Mutating a Nanobody Against a NIPSNAP Family Protein from Nocardia

The target was a NIPSNAP family protein from Nocardia, possibly a single domain of it, and the binder was a nanobody of 124 residues. Both chains are numbered sequentially from their first residue, not by an antibody scheme.

Target sequence: MITCVVEYVIDPAKIEAFEQFGRRWMELVQRHGGVHHGYFLPGEGASDKAMALFSFDSLSAYEQYRKLFGVDPDFIAADRIRDESGCVLRYDRTFMRPMLPDQD
Starting binder sequence: QVQLQESGGGLVQTGGSLRLSCKASGRTYLLEAMAWSRQAPGKQREFVASINFSGGKEYYSGSVKGRFTVSRDNAKETVYLQMNDLKPEDSAVYYCAASNGYSRRFSDDDLYYWGRGTQVTVSS

Backbone model:
Amino acid sequence: MITCVVEYVIDPAKIEAFEQFGRRWMELVQRHGGVHHGYFLPGEGASDKAMALFSFDSLSAYEQYRKLFGVDPDFIAADRIRDESGCVLRYDRTFMRPMLPDQD
Amino acid sequence: QVQLQESGGGLVQTGGSLRLSCKASGRTYLLEAMAWSRQAPGKQREFVASINFSGGKEYYSGSVKGRFTVSRDNAKETVYLQMNDLKPEDSAVYYCAASNGYSRRFSDDDLYYWGRGTQVTVSS
């Protein structure tokens, strides 16, 4: 299992558009073989920082999921929310090995 | 590792056109964007255009907007720069660059992978 950690710089004036984008993206990841761990929005401190975490079984599985970008209508629609609103100024991705608490 | 290879540079007359290509190879799933920068002799390297892989959004510098078009072939891991209505001031070494991040405006510090460059010369 590999976890993609996405660090966003957002426009705080457009937080509602960012929330809409995140809700759509969580559905897309889960529909296409991933596990989304949620979006983390500004609370205290910086008003322009957000994070999202999601996992796939492998980088190969992630690569297959990436092939839908720019092709699948639902991905195109979700991308349009981000790009037309301008809610995301930038983001960076890091692929990490998860160390999660045990589940009963 | 990601490797970037430019091609398509050359000599062209003012008003002419060229199409540059940049092929990415290696761990291309690391890439989120590709960009073109250029450097003329005695000048600092400057941003020309970029395309984000998520959503396909394109960005251009003011000096090339309306004349240059960036595009991507997802199946070939290749990005193109179509340069139309070329001017002598467009003469430069053009570099393909790439990032593992998304941005609405890249600087050189945001671009982690660079090609060797291809020369474009626009004659009067």
């Amino acid at each position: 299992m590999i976890t993609c950690v996405v660090e966003y710089v957002i426009d705080p004036a457009k937080i509602e558009a960012f929330e809409q984008f995140g809700r759509r993206w969580m559905e897309l990841v889960q529909r296409h073989g991933g596990v989304h761990h949620g979006y983390f929005l500004p609370g205290e401190g910086a008003s322009d920082k957000a994070m999202a975490l999601f996992s796939f079984d492998s980088l190969s599985a992630y690569e297959q999921y990436r092939k839908l970008f720019g092709v699948d209508p639902d991905f195109i629609a979700a991308d349009r929310i981000r790009d037309e609103s301008g809610c995301v100024l930038r983001y960076d991705r890091t692929f990490m090995r998860p160390m999660l608490p045990d589940q009963d | 590792q990601v490797q970037l290879q430019e091609s398509g540079g050359g000599l062209v007359q003012t008003g002419g056109s060229l199409r540059l290509s940049c092929k990415a190879s290696g761990r291309t799933y690391l890439l989120e964007a590709m960009a073109w920068s250029r450097q003329a002799p005695g000048k600092q390297r400057e941003f020309v255009a970029s395309i984000n892989f998520s959503g396909g959004k394109e960005y251009y510098s003011g000096s090339v907007k309306g004349r240059f078009t960036v595009s991507r072939d997802n199946a070939k891991e290749t990005v193109y720069l179509q340069m139309n209505d070329l001017k002598p001031e467009d003469s430069a070494v053009y570099y393909c660059a790439a990032s593992n991040g998304y941005s609405r405006r890249f600087s050189d510090d945001d671009l982690y992978y660079w090609g060797r460059g291809t020369q474009v010369t626009v004659s009067s």

The structures and binding outcomes described here were all computed from models of the complex; none was measured. Each trial was compared with the template, meaning the best design so far.

Trial 1 was Leu31Asp, in CDR1. Model predictions said that it left the interface with the target about as strong as before, so the template stayed unchanged. Leu31 had used its backbone to hydrogen-bond the target's Arg66 and Arg93; Asp31 kept only the bond to Arg66. Nearby, the binder's Tyr29 and Phe53 gained packing, while Leu30, Ser54 and Tyr102 each lost a hydrogen bond. An acid near two arginines is plausible on charge, but no side-chain contact with them appeared, and the mixed changes do not settle why the result was level.

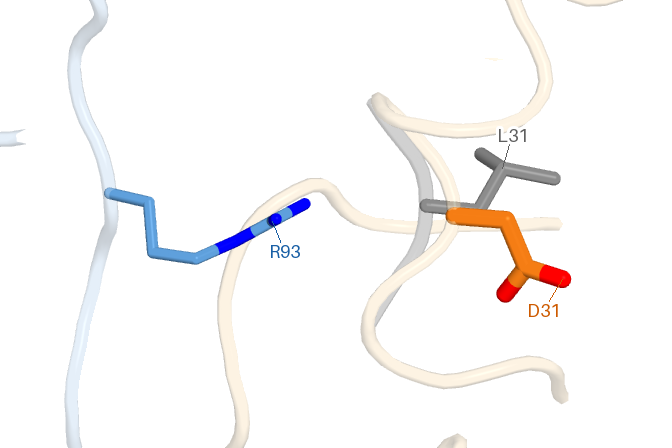
Leu31Asp near the target's Arg93, with the old side chain in gray, the new one in orange and the target's residues in blue. Each close-up shows one of several predicted models, with close polar atoms joined by dashes; only those that persist from model to model count as bonds in the text.

Trial 2 was Tyr29Leu, also in CDR1. As a result of this mutation, predicted affinity held, and the template was kept. Tyr29 had packed on the target's Leu59. Leu29 packed on Leu59, Tyr62 and Glu63, and its backbone hydrogen-bonded Arg93. The likely reason for the tolerance is that leucine, though not aromatic, is still greasy enough for a patch containing Leu59 and Tyr62.

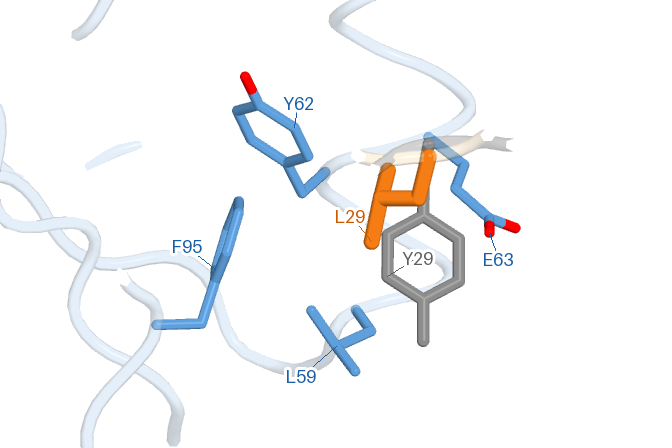
Tyr29Leu with the target's Leu59, Tyr62, Glu63 and Phe95.

Trial 3 was Leu30Trp, the neighboring CDR1 position. In simulations of the complex, this variant was predicted to bind about as favorably as the template, which was retained. Leu30 had packed on the target's Phe95 and hydrogen-bonded Arg93 through its backbone, and Trp30 did the same. The larger aromatic side chain reached no additional residue, which may be why its size brought no advantage.

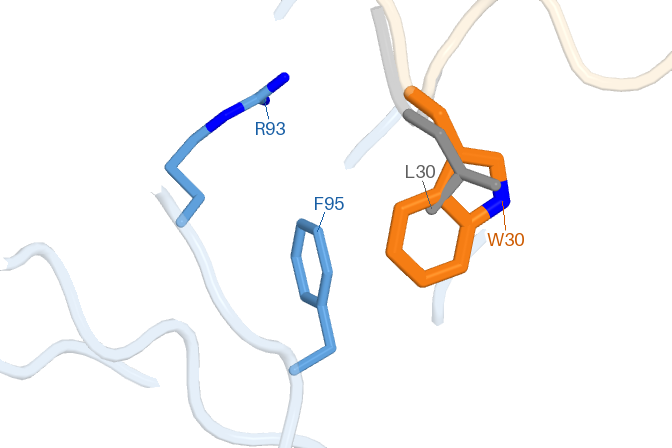
Leu30Trp with the target's Arg93 and Phe95.

Trial 4 was Phe53Tyr, in CDR2. Of the two, the template and the variant, the better predicted binder was the variant, and Tyr53 was carried forward. Phe53 had only grazed the target's Arg66, whereas Tyr53 packed on both Arg66 and Phe69. The binder's Arg72 also came close to Arg66, an unhelpful pairing of like charges. Tyrosine probably suited this spot because it combines an aromatic ring with a polar hydroxyl, beside one charged and one aromatic residue.

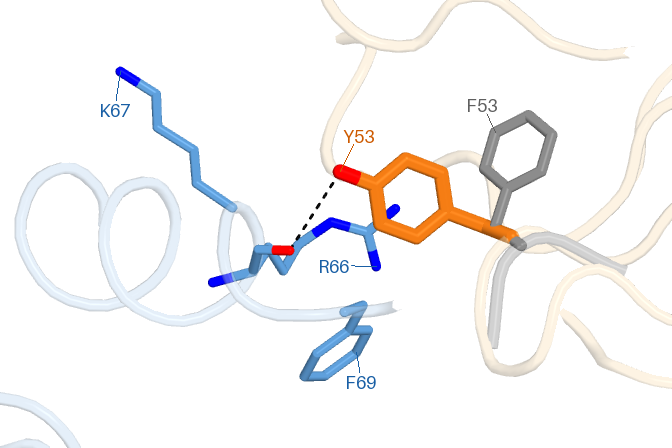
Phe53Tyr with the target's Arg66, Lys67 and Phe69.

Trial 5 was Tyr102Trp, in CDR3. With the template as the baseline, this mutation was predicted to keep affinity about level, and Tyr102 stayed. Tyr102 had packed on the target's Arg82, Val88, Arg90 and Tyr91, hydrogen-bonded Asp83, and paired backbone to backbone with Tyr91. Trp102 kept the backbone pairing and the packing on Tyr91, added Leu89, and lost the rest. Retained aromatic packing may have softened the change, but the contacts alone would have suggested a loss.

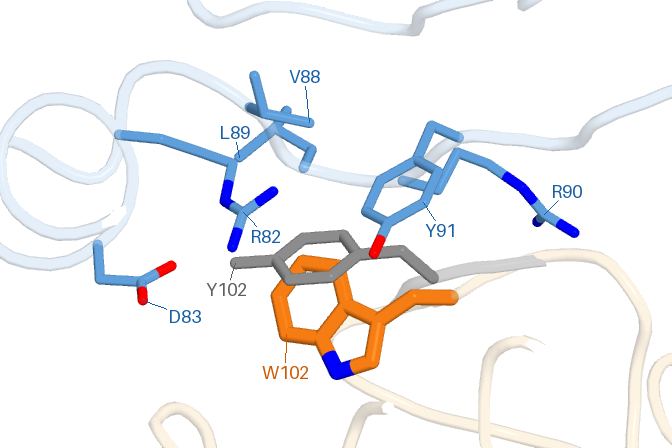
Tyr102Trp with the target's Asp83, Leu89, Arg90 and Tyr91 among the residues drawn.

Trial 6 was Gly101Thr, next to Tyr102 in CDR3. The Thr101 form of the binder was predicted to grip the target more tightly, and it became the new template. Gly101 had just brushed the target's Tyr91 and Asp92. Thr101 packed on Arg90 and Asp92 and hydrogen-bonded Asp92. Elsewhere, the binder's Arg104 gained packing on Gly86, and Arg72 no longer sat close to Arg66. The probable benefit is that threonine offers a small polar side chain to an acid where glycine has none.

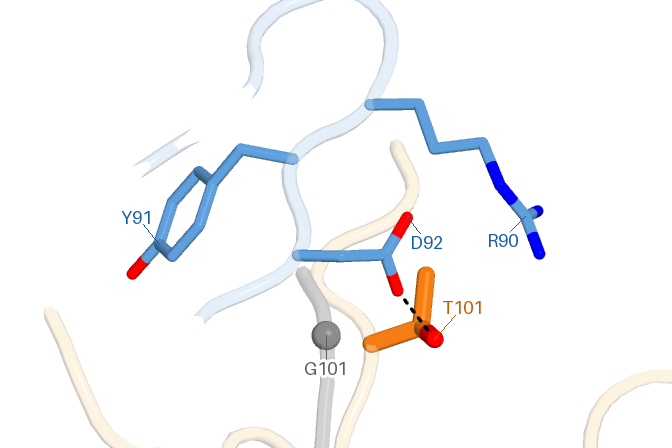
Gly101Thr with the target's Arg90, Tyr91 and Asp92.

Trial 7 combined Ser54Tyr/Tyr102Arg/Ser103Asp/Arg104Asp, one mutation in CDR2 and three in CDR3. Model predictions said that the set greatly weakened the interface with the target, and the template was kept. Ser54 had hydrogen-bonded the target's Asp79 and Arg82, Tyr102 had held its broad set of contacts, Ser103 had lightly touched Leu89 and Arg90, and Arg104 had packed on Gly86 and Leu89 while pairing its backbone with Leu89. The model could not place the mutated residues reliably. Replacing the aromatic Tyr102 with a charged residue may have contributed, but the four effects cannot be separated.

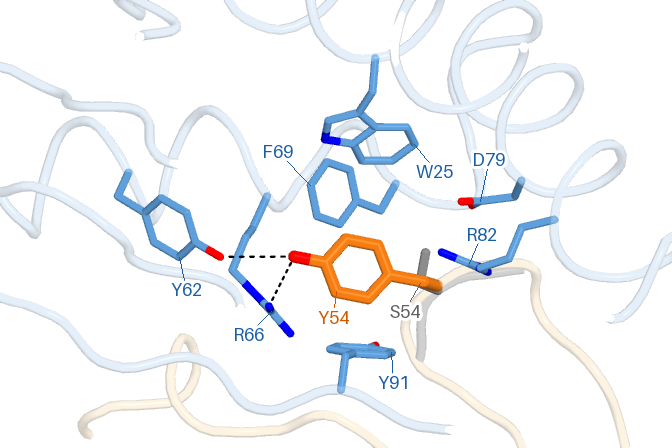
Ser54Tyr, one of four mutations in this variant, near the target's Arg66, Phe69, Asp79 and Arg82.

Trial 8 was Tyr29Phe. As a result, predicted affinity stayed about the same, and Tyr29 remained in the template. By this stage Tyr29 packed on the target's Leu59, Tyr62, Glu63 and Phe95, with a backbone hydrogen bond to Arg93. Phe29 reproduced all of it, although the binder's Ser54 lost its side-chain bond to Arg82. The hydroxyl seems to have done little here; the aromatic ring was enough.

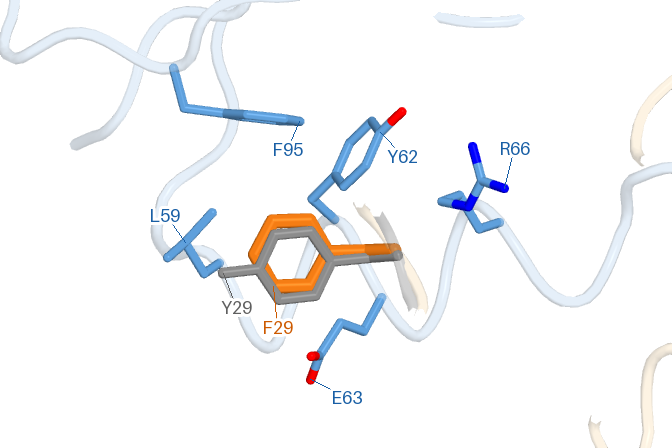
Tyr29Phe with the target's Leu59, Tyr62, Glu63, Arg66 and Phe95.

Trial 9 was Leu31Phe. In simulations of the complex, this variant was predicted to bind less favorably than the template, so Leu31 stayed. Both residues were modeled with the same backbone hydrogen bond to the target's Arg66. The listed contacts therefore do not explain the decline.

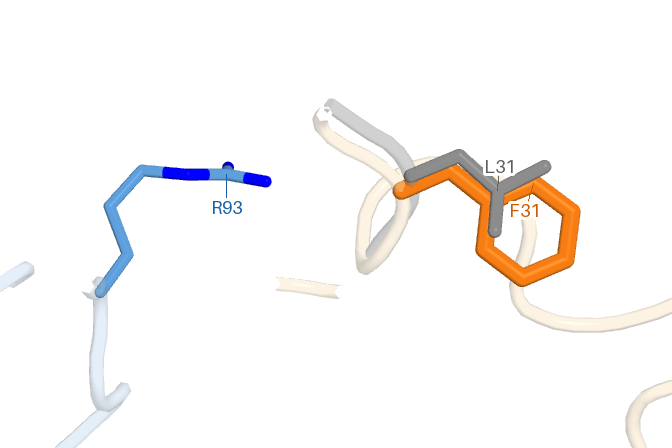
Leu31Phe near the target's Arg93.

Trial 10 was Tyr112Val, late in CDR3. Of the two, the template and the variant, the better predicted binder was the variant, and Val112 was carried forward. Neither Tyr112 nor Val112 made a steady contact with the target. Any benefit may have come indirectly, through the binder's own loop, but the contacts do not show how.

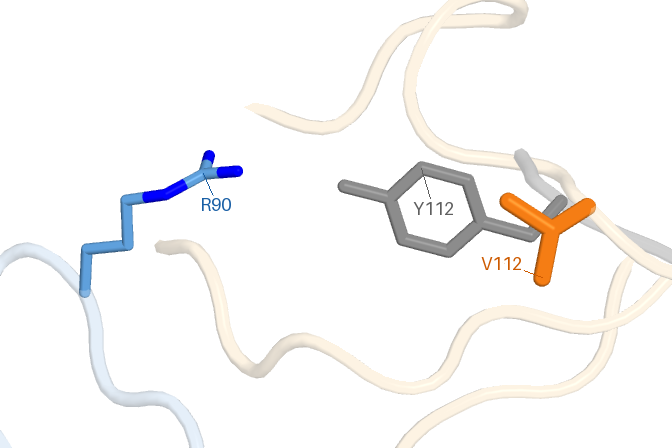
Tyr112Val, drawn with the target's Arg90.

Trial 11 was Ser107Arg, in CDR3. With the template as the baseline, predicted affinity remained about level, and Ser107 was kept. Ser107 had made no steady contact; Arg107 came close to the target's Arg90. Two positive charges tend to repel, so this proximity gave no reason to expect a gain.

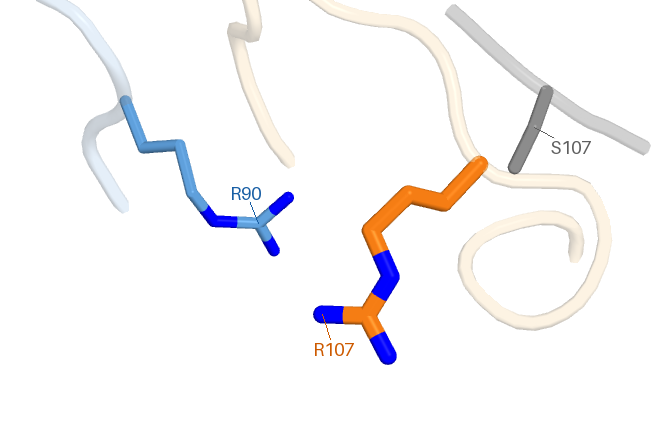
Ser107Arg with the target's Arg90.

Trial 12 was Leu31Asp again, now in a template carrying Tyr53, Thr101 and Val112. This form of the binder was predicted to grip the target far less tightly, and it was set aside. Leu31 had hydrogen-bonded the target's Arg66 and Arg93 through its backbone, while Asp31 had no reliable modeled placement. The same mutation had been level in the starting design, so its effect depended on the surrounding sequence. The contacts do not reveal why.

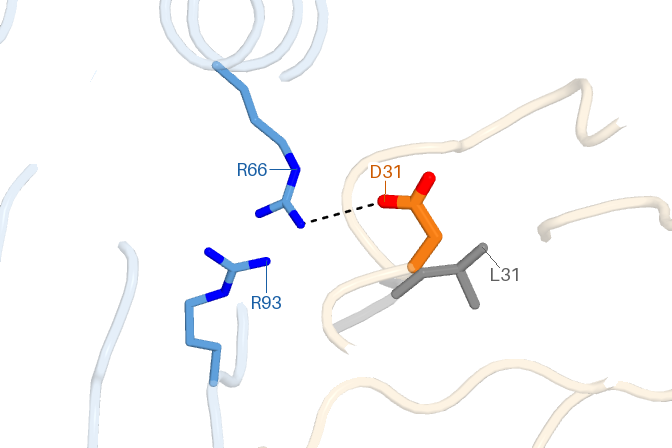
Leu31Asp in the later template, with the target's Arg66 and Arg93.

Trial 13 was Lys57Ser, in CDR2. Model predictions said that it left the interface with the target about as strong as before, and Lys57 stayed. Lys57 had made no steady contact, and Ser57 merely skimmed the target's Asp83. Because the lysine was not engaged in this template, losing its charge plausibly cost little.

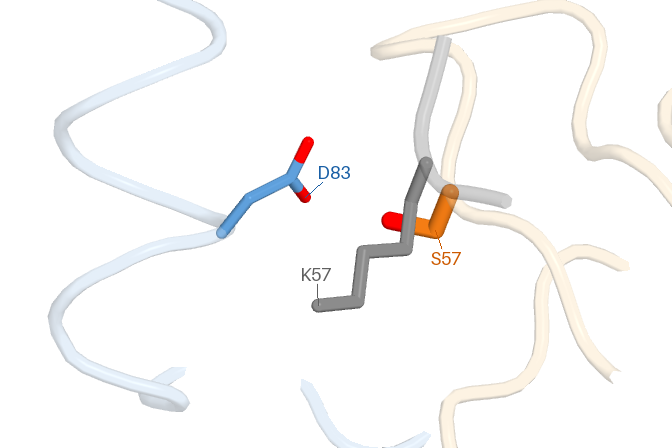
Lys57Ser with the target's Asp83.

Trial 14 combined Leu30Asp/Ser54Phe/Tyr102Glu/Ser103Val, across all three positions of earlier contact in CDR1, CDR2 and CDR3. As a result, predicted affinity fell sharply, and the template was retained. The set replaced Leu30, which packed on the target's Phe95; Ser54, which hydrogen-bonded Asp79 and Arg82; Tyr102, with its many contacts; and Ser103, which touched Leu89 and Arg90. None of the new residues was placed reliably. Putting a charge in place of greasy Leu30 beside Phe95 is one plausible fault, though no single mutation can be blamed.

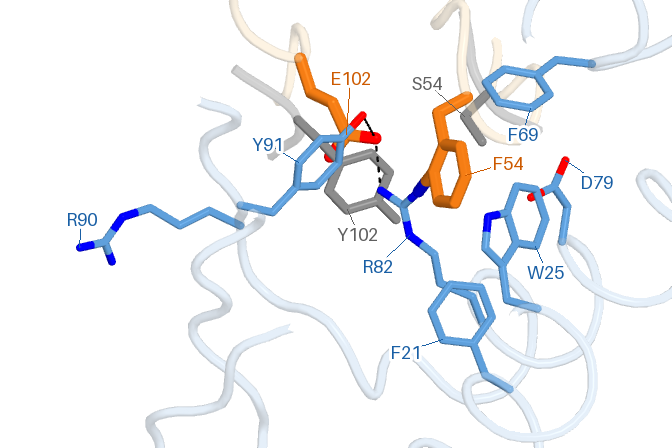
Ser54Phe and Tyr102Glu, two of the four mutations, near the target's Asp79, Arg82, Arg90 and Tyr91.

Trial 15 combined Tyr29Phe/Gly56Thr/Glu58Thr/Ser107Arg. In simulations of the complex, this variant was predicted to bind more favorably than the template, and all four mutations were carried forward. Phe29 kept the packing of Tyr29 and added a backbone hydrogen bond to the target's Arg66. Thr56 hydrogen-bonded Asp83, which Gly56 had not contacted; residue 58 had no steady contact before or after; and Arg107 again lay near Arg90. Lys57 now packed on Asp83 and Ser103 hydrogen-bonded Arg90, while Ser54 and Gly55 lost bonds to Arg82 and Asp79. Arg104 also neared the like-charged Lys14. Threonine's polar hydroxyl beside an acid is a likely help, but the gain belongs to the group: Tyr29Phe and Ser107Arg had each been level alone in earlier templates.

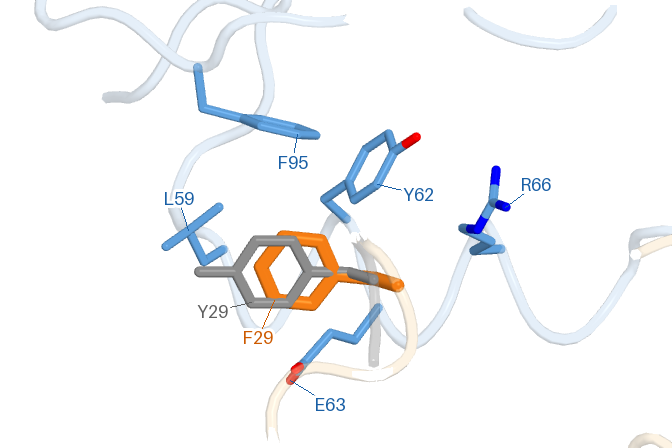
Tyr29Phe, one of four mutations in this variant, with the target's Leu59, Tyr62, Glu63, Arg66 and Phe95.

Trial 16 was Leu111Asp, in CDR3. Of the two, the template and the variant, the better predicted binder was the template, by a wide margin. Neither Leu111 nor Asp111 contacted the target steadily. Around them, however, Ser103 lost its hydrogen bond to the target's Arg90, and Arg104 lost its packing on Gly86 and its side-chain bond to that residue's backbone. Exchanging a greasy residue for a charged one may have disturbed the loop that presents these contacts.

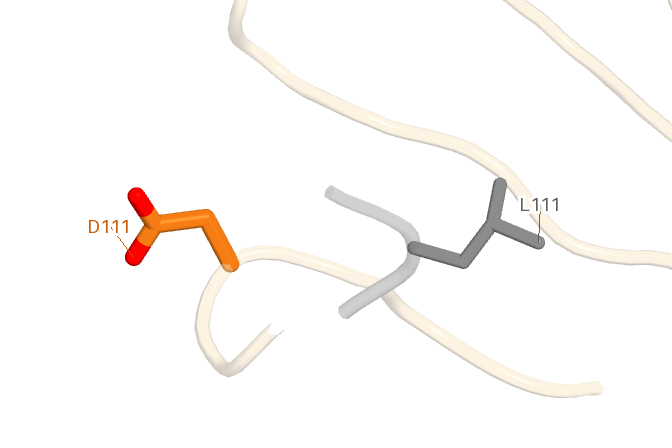
Leu111Asp, with the old binder laid onto the new pose and no target residue close enough to be drawn.

The best design overall was therefore the template from trial 15, carrying Tyr29Phe, Phe53Tyr, Gly56Thr, Glu58Thr, Gly101Thr, Ser107Arg and Tyr112Val. It was predicted to bind far better than the starting design.

Final binder sequence: QVQLQESGGGLVQTGGSLRLSCKASGRTFLLEAMAWSRQAPGKQREFVASINYSGTKTYYSGSVKGRFTVSRDNAKETVYLQMNDLKPEDSAVYYCAASNTYSRRFRDDDLVYWGRGTQVTVSS

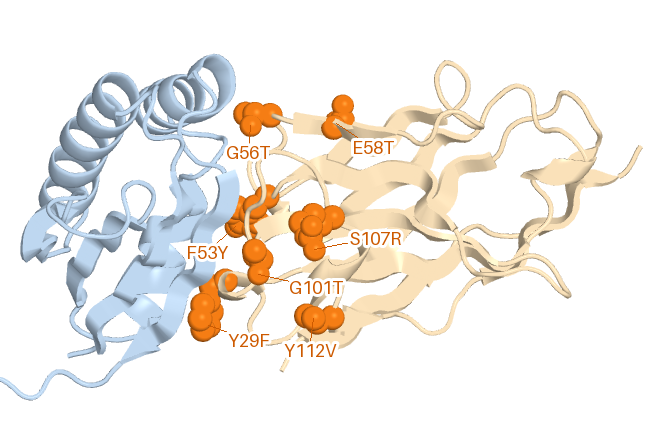
The whole final complex, with the target in pale blue, the binder in pale orange and the side chains that differ from the start as orange spheres.

Taken together, the predictions favor a binder that meets this target with greasy and aromatic side chains in some places and well-placed polar or charged ones in others. Position 29 calls for a greasy residue against Leu59 and Tyr62: tyrosine, phenylalanine and leucine all served. Position 30 accepted leucine or tryptophan beside Phe95, and aspartate there is a doubtful choice, tested only within a failing group. Leucine is the safest choice at 31, since phenylalanine was worse and aspartate ranged from level to far worse. Glu32, never mutated, was modeled in salt bridges with Arg66 and Arg93, good grounds for keeping an acid there.

In CDR2, tyrosine is favored at 53, against Arg66 and Phe69, and threonine at 56 is promising beside Asp83, though it was tested only in company. In CDR3, threonine is favored at 101, facing Asp92, and an aromatic residue at 102, where tyrosine and tryptophan were level; the charged replacements there appeared only in groups that fared far worse. Arg104, which meets Gly86 and Leu89, is worth keeping, with the same caution about grouped evidence. Positions without direct contact matter too: the predictions favor valine at 112 and warn strongly against aspartate at 111.